Scientist: An arginine sits on the last strand of our target, the sulfurtransferase complex subunit TusD from Halomonadaceae, beside the face of a helix.

The target sequence is: MEYGLLIMGAPYTSAAPHSALRFANAVLSKGHRIAGIFFYQDGVHNASSLMTPPQDELNMREAWVELHQQHNVALDVCIAAALRRGLMSELEAKRHGLVNFNIEAPFELTGLGQLLELQQRCDRFMTFA

The starting minibinder is: DKVIVTDTDKKTKKKEIYEYELVEDKDGNLYIYRKELDKNKKVIPKLVFKIDKDGELTIIEEN

Computed backbone of the complex, before any changes:
């Protein structure tokens, strides 16, 4: 079965991202596929390279990166939701005359058209909020 | 916590949308229930997914 995930909860505020990560790892371990994960609204905070949790806590961004590296899962972030919340790539920072940025590969800033494509492609589409 | 699941039948392209509830027990097992209505319109939780503390998935509703 091919899954798509939408994450609307911020790490360390909502349980949604951690529940989604546990689900993603479990279905991949059983031989299912994940076409991609889309981060929307407060879920965009999962992509921040500036998260530095205590050493005994999971770094949620790094956990998503590991998932991408091991399983080639797309990590897409809504550009409008991200920019509104102070998250941007180097390209967007330069476009806005800024020197700092906090979204890097493998996370990609994209539009809601990519979310729609993910929903249409997957056998099961799951929203964690 | 709450999860919204959309199931798409590849043959008919029909979508079914359900609300799921996640419950974690004290041992770290994650249970995911689908909320269904019986014939009397009463909400009945049906266990669909279990993920144990070691990350092993069990899918319960498959035939």
């Amino acid at each position: 079965m091919e899954y798509g995930l939408l994450i609307m909860g911020a790490p360390y505020t909502s349980a949604a991202p951690h529940s989604a990560l546990r689900f993603a790892n479990a279905v991949l371990s059983k031989g299912h596929r994940i076409a991609g994960i889309f981060f929307y609204q407060d879920g965009v905070h999962n992509a921040s390279s500036l998260m530095t949790p205590p050493q005994d806590e999971l770094n949620m961004r790094e956990a998503w990166v590991e998932l991408h590296q091991q399983h080639n899962v797309a990590l897409d972030v809504c550009i409008a939701a991200a920019l509104r919340r102070g998250l941007m790539s180097e390209l967007e920072a330069k476009r806005h005359g800024l020197v700092n940025f906090n979204i890097e590969a493998p996370f990609e800033l994209t539009g809601l058209g990519q979310l729609l494509e993910l929903q249409q492609r997957c056998d099961r589409f799951m929203t964690f909020a | 916590d709450k999860v919204i699941v959309t199931d798409t039948d590849k043959k008919t392209k029909k979508k079914e949308i359900y609300e799921y509830e996640l419950v974690e027990d004290k041992d770290g097992n994650l249970y995911i229930y689908r909320k269904e209505l019986d014939k009397n319109k009463k909400v009945i939780p049906k266990l669909v997914f279990k993920i144990d503390k070691d990350g092993e998935l069990t899918i319960i509703e498959e035939n």

How does the binder meet that site?

Colleague: The structures and the effects on binding are all computational predictions, not measured by experiment. That arginine, R124, forms a salt bridge with binder D7. The binder's first strand pairs backbone to backbone with target D123, F125 and T127, while binder I32, F49, I51 and L57 cover the target helix around F23 and A26.

Scientist: What happens with V3S/T8N in that first strand?

Colleague: The calculation disfavors this mutant. Binder V3 rests against target M126 and F128, and binder T8 pairs with the backbone of target D123. The mutant has no reliable placement. Serine may give up useful nonpolar contact, but the two mutations aren't separated.

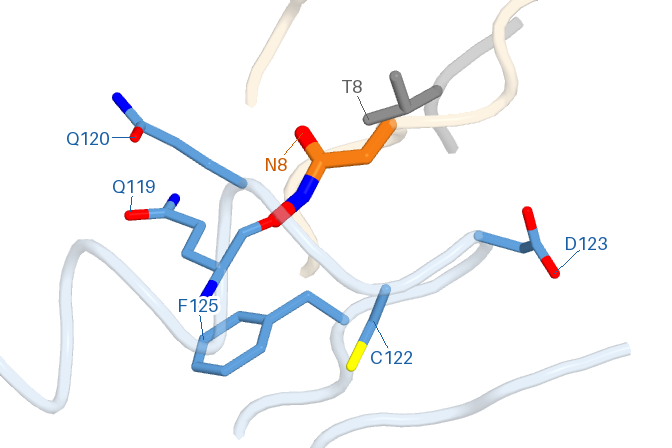
Binder T8N near target C122, D123 and F125, with the old side chain gray, the new one orange and target residues blue. Each close-up shows one of several predicted models, with close polar atoms joined by dashes; only those that persist from model to model count as bonds in the text.

Scientist: And D7V/T8I/L57A?

Colleague: It is expected to hurt. Valine cannot keep the salt bridge to target R124, and alanine shortens a fifth-strand leucine lying on target A26, V27 and K30. Either loss could matter, as could isoleucine at the strand-pairing position 8, but the bound arrangement is uncertain.

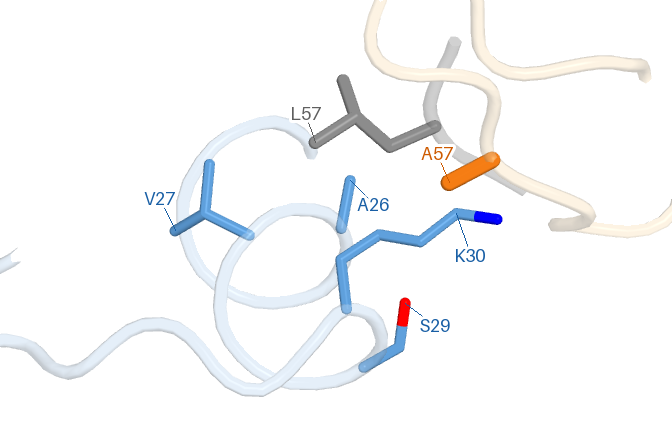
Binder L57A beside target A26, V27 and K30.

Scientist: What about L30P/E56Q?

Colleague: Also disfavored. Binder L30 only grazes target S19 and R22, as binder E56 does target K30, and the mutant cannot be placed with confidence. Proline lacks a backbone NH, so it may disrupt the binder's third strand.

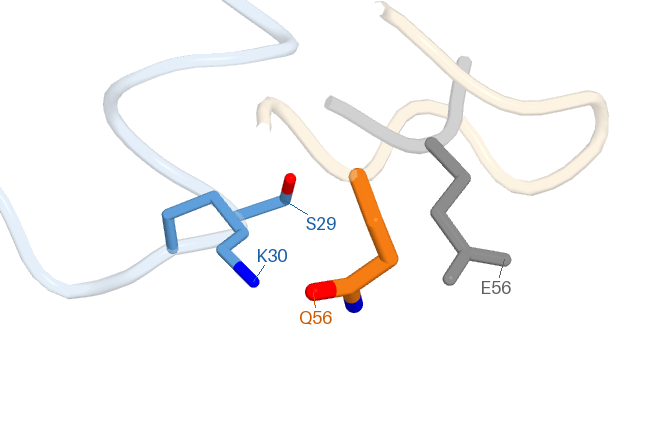
Binder E56Q beside target S29 and K30.

Scientist: How does P45L/F49Y, in the fourth strand, fare?

Colleague: It is favored by the calculation and becomes the working design. Binder position 45 makes no lasting target contact either way. At 49, tyrosine keeps the ring against target F23 and adds hydrogen bonds to target Y3 and R124, suggesting that its hydroxyl suits the polar rim of this patch. Binder D52 also gains a backbone hydrogen bond to target R22.

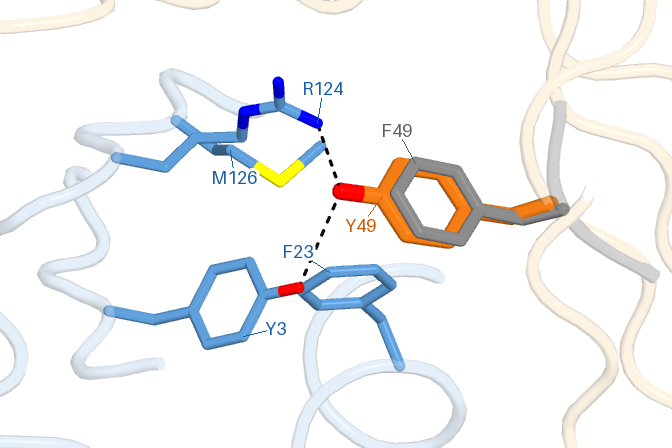
Binder F49Y among target Y3, F23, R124 and M126.

Scientist: What does Y49F do alone?

Colleague: The reversal is expected to hurt. Phenylalanine still meets target F23 but loses the hydrogen bonds to target Y3 and R124. Since binder L45 remains, this points to the hydroxyl itself, and Y49 stays.

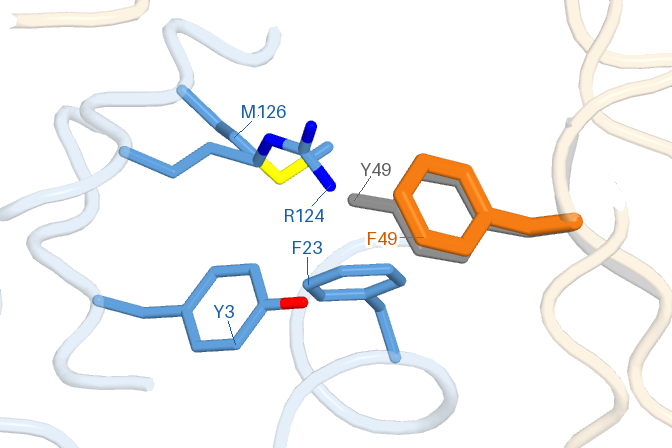
Binder Y49F among target Y3, F23, R124 and M126.

Scientist: And D1Q, at the start of the first strand?

Colleague: The calculation strongly favors it, and it joins the working design. Aspartate touches target A15 and hydrogen-bonds to the backbone of A16. Glutamine instead lies against target A16 and hydrogen-bonds to S19. A longer, neutral side chain may fit this end of the helix better.

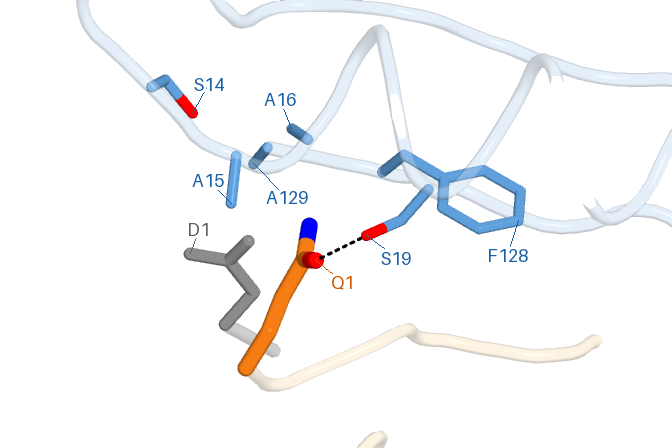
Binder D1Q near target A15, A16 and S19.

Scientist: What about V5I, further along that strand?

Colleague: It is expected to hurt considerably. Both side chains contact target R124 and M126. Elsewhere, binder Q1 gains contact with target A15, and binder R34 no longer sits near the like-charged target R124. None of that explains the penalty, though the extra carbon might crowd the paired strands.

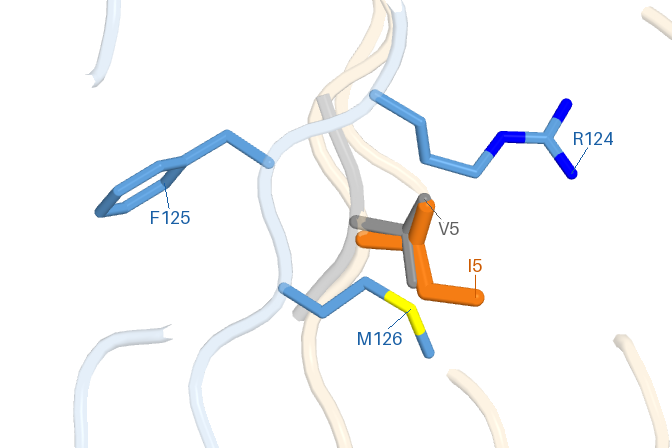
Binder V5I beside target R124, F125 and M126.

Scientist: How about Q1D/L45D/Y49F?

Colleague: Strongly disfavored, with no dependable bound structure. It removes both the glutamine that bonds to target S19 and the hydroxyl that bonds to target Y3 and R124, so it agrees with the single mutations. The share of L45D, away from the contacts, is unknown.

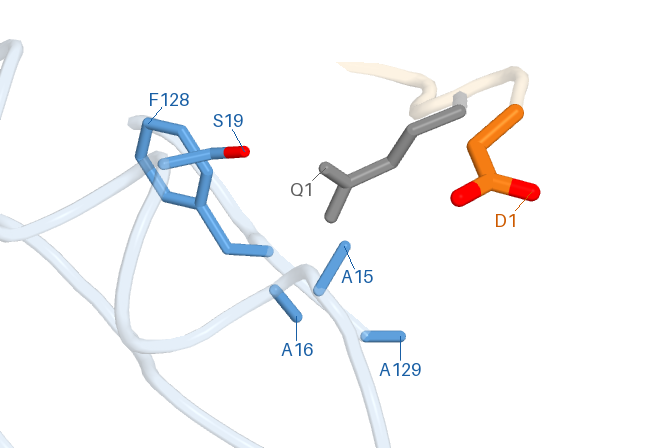
Binder Q1D, laid onto the earlier design's pose, near target A15, A16 and S19.

Scientist: And V5I/Y49D/L57Y?

Colleague: This mutant is heavily disfavored too, and its position on the target is unresolved. V5I is already unfavorable alone. In addition, aspartate replaces the ring on target F23 with a charge, and tyrosine may be too bulky for the surface at target A26 and V27.

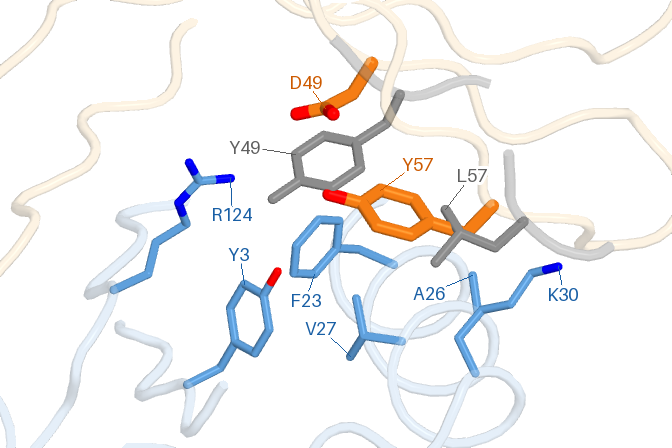
Binder L57Y and Y49D near target Y3, F23, A26, V27 and R124.

Scientist: What comes of Q1D/V3I/K13G?

Colleague: Essentially no predicted change, so the working design stands. Aspartate loses the contacts with target A16 and S19 and only brushes A15. Isoleucine keeps those with target M126 and F128, and binder position 13 stays off the interface. Given the large effect of D1Q, another mutation here may compensate, but the contacts don't show how.

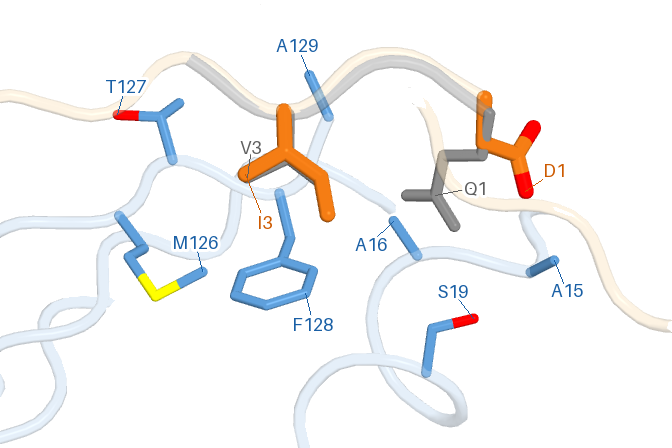
Binder V3I and Q1D near target A15, A16, M126 and F128.

Scientist: What about Y20F/E36D/I60N?

Colleague: It is expected to help, and all three mutations are carried forward. In the second strand, binder position 20 trades a hydrogen bond to target R124 for packing against it, plausible because arginine offers a flat face and a nonpolar stem. Binder L22 gains contact with target S19, binder Y49 settles against target Y3, and binder R34 is no longer close to target R124. Positions 36 and 60 have no persistent target contact, but Y20F isn't isolated.

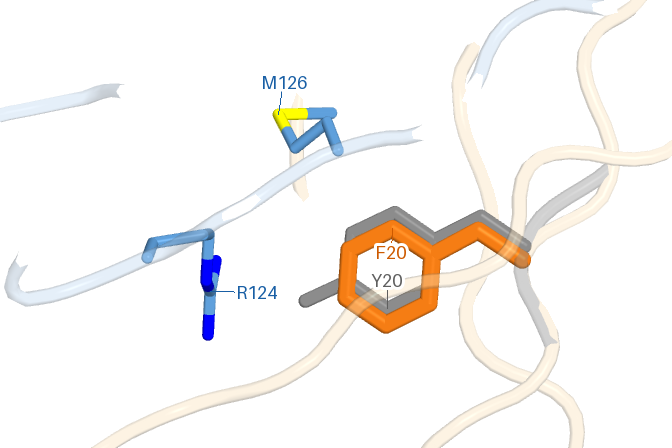
Binder Y20F beside target R124 and M126.

Scientist: And I4L/L30D/I32F?

Colleague: The calculation finds it about even, and it isn't kept. Binder position 4 retains its backbone bond to target T127. Aspartate swaps packing on target R22 for a salt bridge, and phenylalanine reaches beyond target F23 to M126 and F128. Binder Q1, F20 and L22 lose packing, however, so gains and losses may cancel.

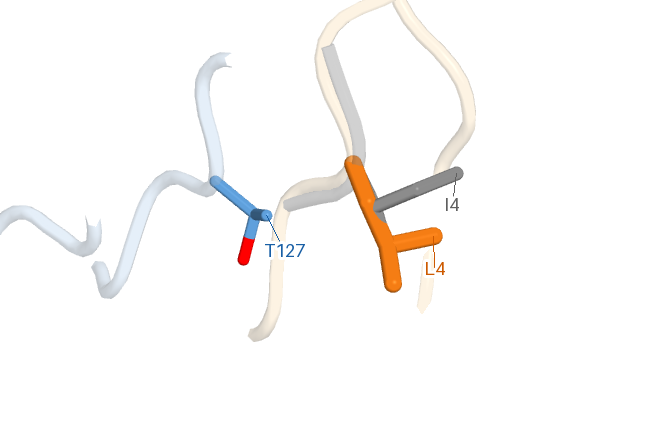
Binder I4L beside target T127.

Scientist: How does K2R/L57M compare?

Colleague: It is predicted to be neutral, leaving the working design as it is. Binder position 2 hardly meets the target either way. Methionine still covers target A26 and V27, reaches F23 and makes a backbone hydrogen bond to K30, while binder Y49 loses its packing against target Y3.

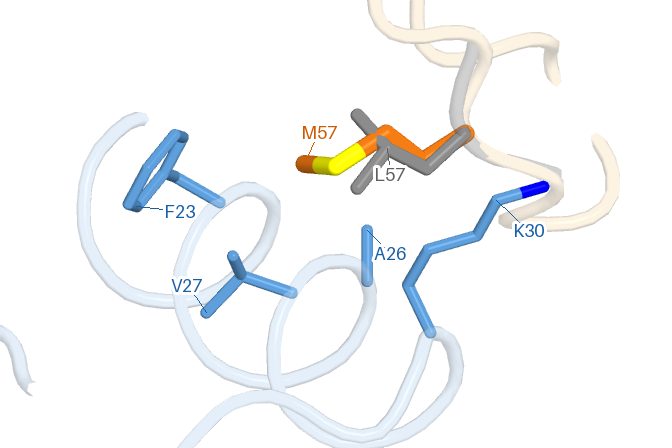
Binder L57M beside target F23, A26, V27 and K30.

Scientist: What about D7F/L22R?

Colleague: That pair is disfavored. Phenylalanine leans on target R124 without the salt bridge. The new arginine leaves target S19 for A16 and the backbone of A129. Despite other added contacts, binder Q1, V3 and V5 each lose some packing, which suggests a less well seated first strand.

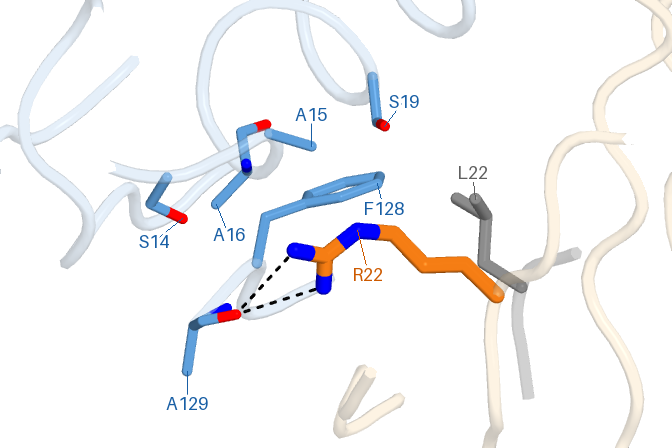
Binder L22R near target A16, S19 and A129.

Scientist: And K2I/I4L/L57F?

Colleague: It is expected to hurt. Binder position 2 stays marginal, position 4 keeps its bond to target T127, and phenylalanine covers the same helix residues as leucine. The losses lie nearby: binder Y49 stops packing against target Y3, and binder E56 loses a salt bridge to target K30.

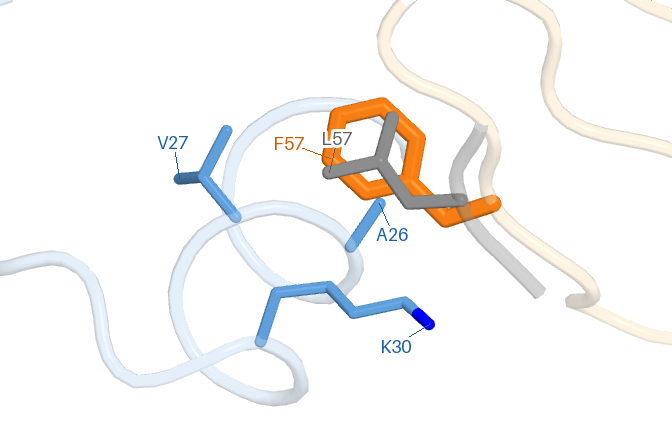
Binder L57F beside target A26, V27 and K30.

Scientist: What does L57F do by itself?

Colleague: The calculation disfavors it alone as well. Contact with target A26, V27 and K30 persists, and binder Y49 again loses packing on target Y3. That also happens in the neutral methionine mutant, so it is an incomplete explanation. A rigid ring may simply fit less well here.

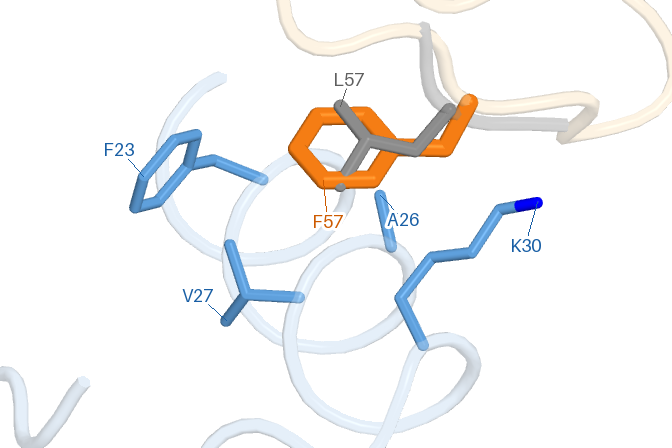
Binder L57F beside target F23, A26, V27 and K30.

Scientist: How about Y49F/L57A?

Colleague: It is expected to hurt a great deal. Phenylalanine holds target F23 but lets go of Y3 and R124. Alanine keeps target A26 and makes a backbone hydrogen bond to K30, but no longer packs against V27 or K30. Binder I51 also loses target F23, so thinner coverage of the helix probably adds to the cost of the missing hydroxyl.

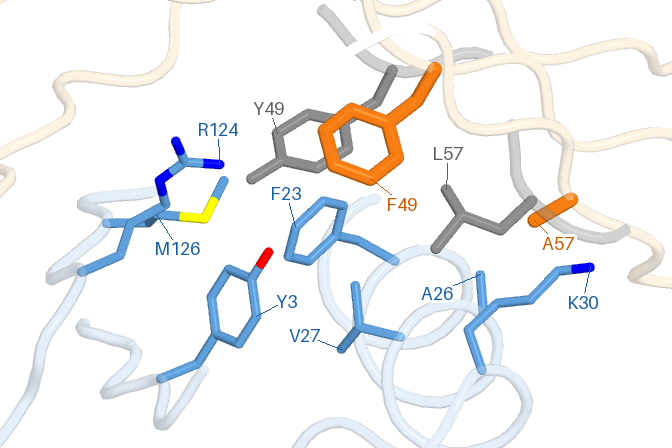
Binder Y49F and L57A near target Y3, F23, A26, K30 and R124.

Scientist: And L57I?

Colleague: The calculation is indifferent, so leucine stays. Isoleucine touches target A26 and K30 but not V27, suggesting that this contact is dispensable when the side chain keeps its nonpolar bulk.

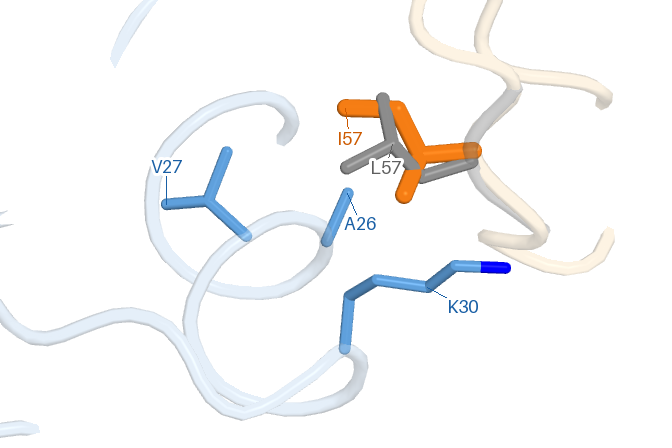
Binder L57I beside target A26, V27 and K30.

Scientist: What about D7S/L22I/L57M?

Colleague: It is strongly disfavored. Serine touches target R124 and M126 without a salt bridge, isoleucine only skims target S19, and methionine repeats its earlier contacts. The binder shifts, its V3 leaving target M126 and F128 for A15 and A16. Since methionine is tolerated alongside K2R, the other two mutations are likelier causes.

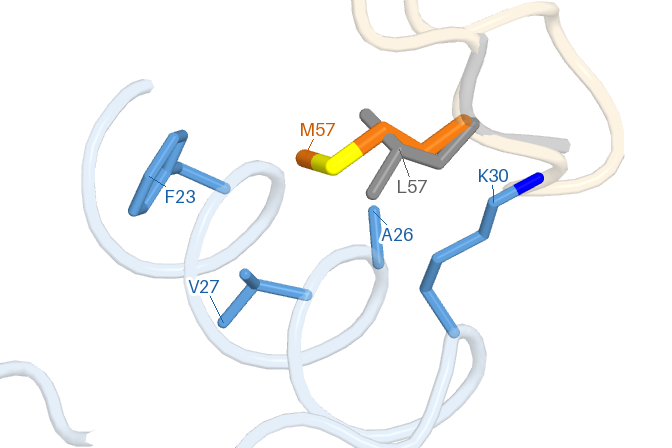
Binder L57M beside target F23, A26, V27 and K30.

Scientist: Which design comes out best overall?

Colleague: The one carrying D1Q/Y20F/E36D/P45L/F49Y/I60N. The calculation strongly favors it over the start and predicts its interface with confidence.

Its sequence is: QKVIVTDTDKKTKKKEIYEFELVEDKDGNLYIYRKDLDKNKKVILKLVYKIDKDGELTINEEN

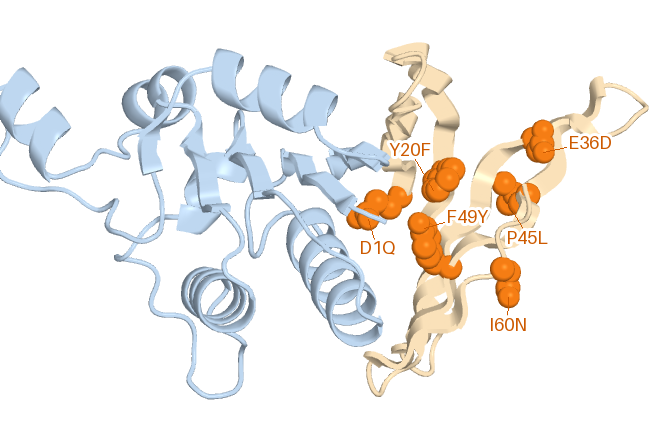
The final complex, with the target pale blue, the binder pale orange and side chains that differ from the start as orange spheres.

Scientist: So what does this target want from a binder?

Colleague: The predictions favor a strand that pairs with target D123, F125 and T127 through the backbone of binder positions 8, 6 and 4. Alongside, they favor a nonpolar side chain at 3, on target M126 and F128, and valine over isoleucine at 5. Glutamine is preferred to aspartate at 1 when changed alone.

Around target R124, the favored design offers aspartate at 7, phenylalanine at 20 and tyrosine at 49. The tyrosine has the clearest support, with its ring on target F23 and hydrogen bonds to target Y3 and R124. On the helix near target A26, binder position 57 appears to suit a medium-sized nonpolar side chain: leucine, isoleucine or probably methionine.

The predictions argue against removing the hydroxyl at 49 or putting phenylalanine at 57. Alanine at 57, proline at 30 and replacing binder D7 or L22 also look unfavorable, though that evidence comes only from combined mutations.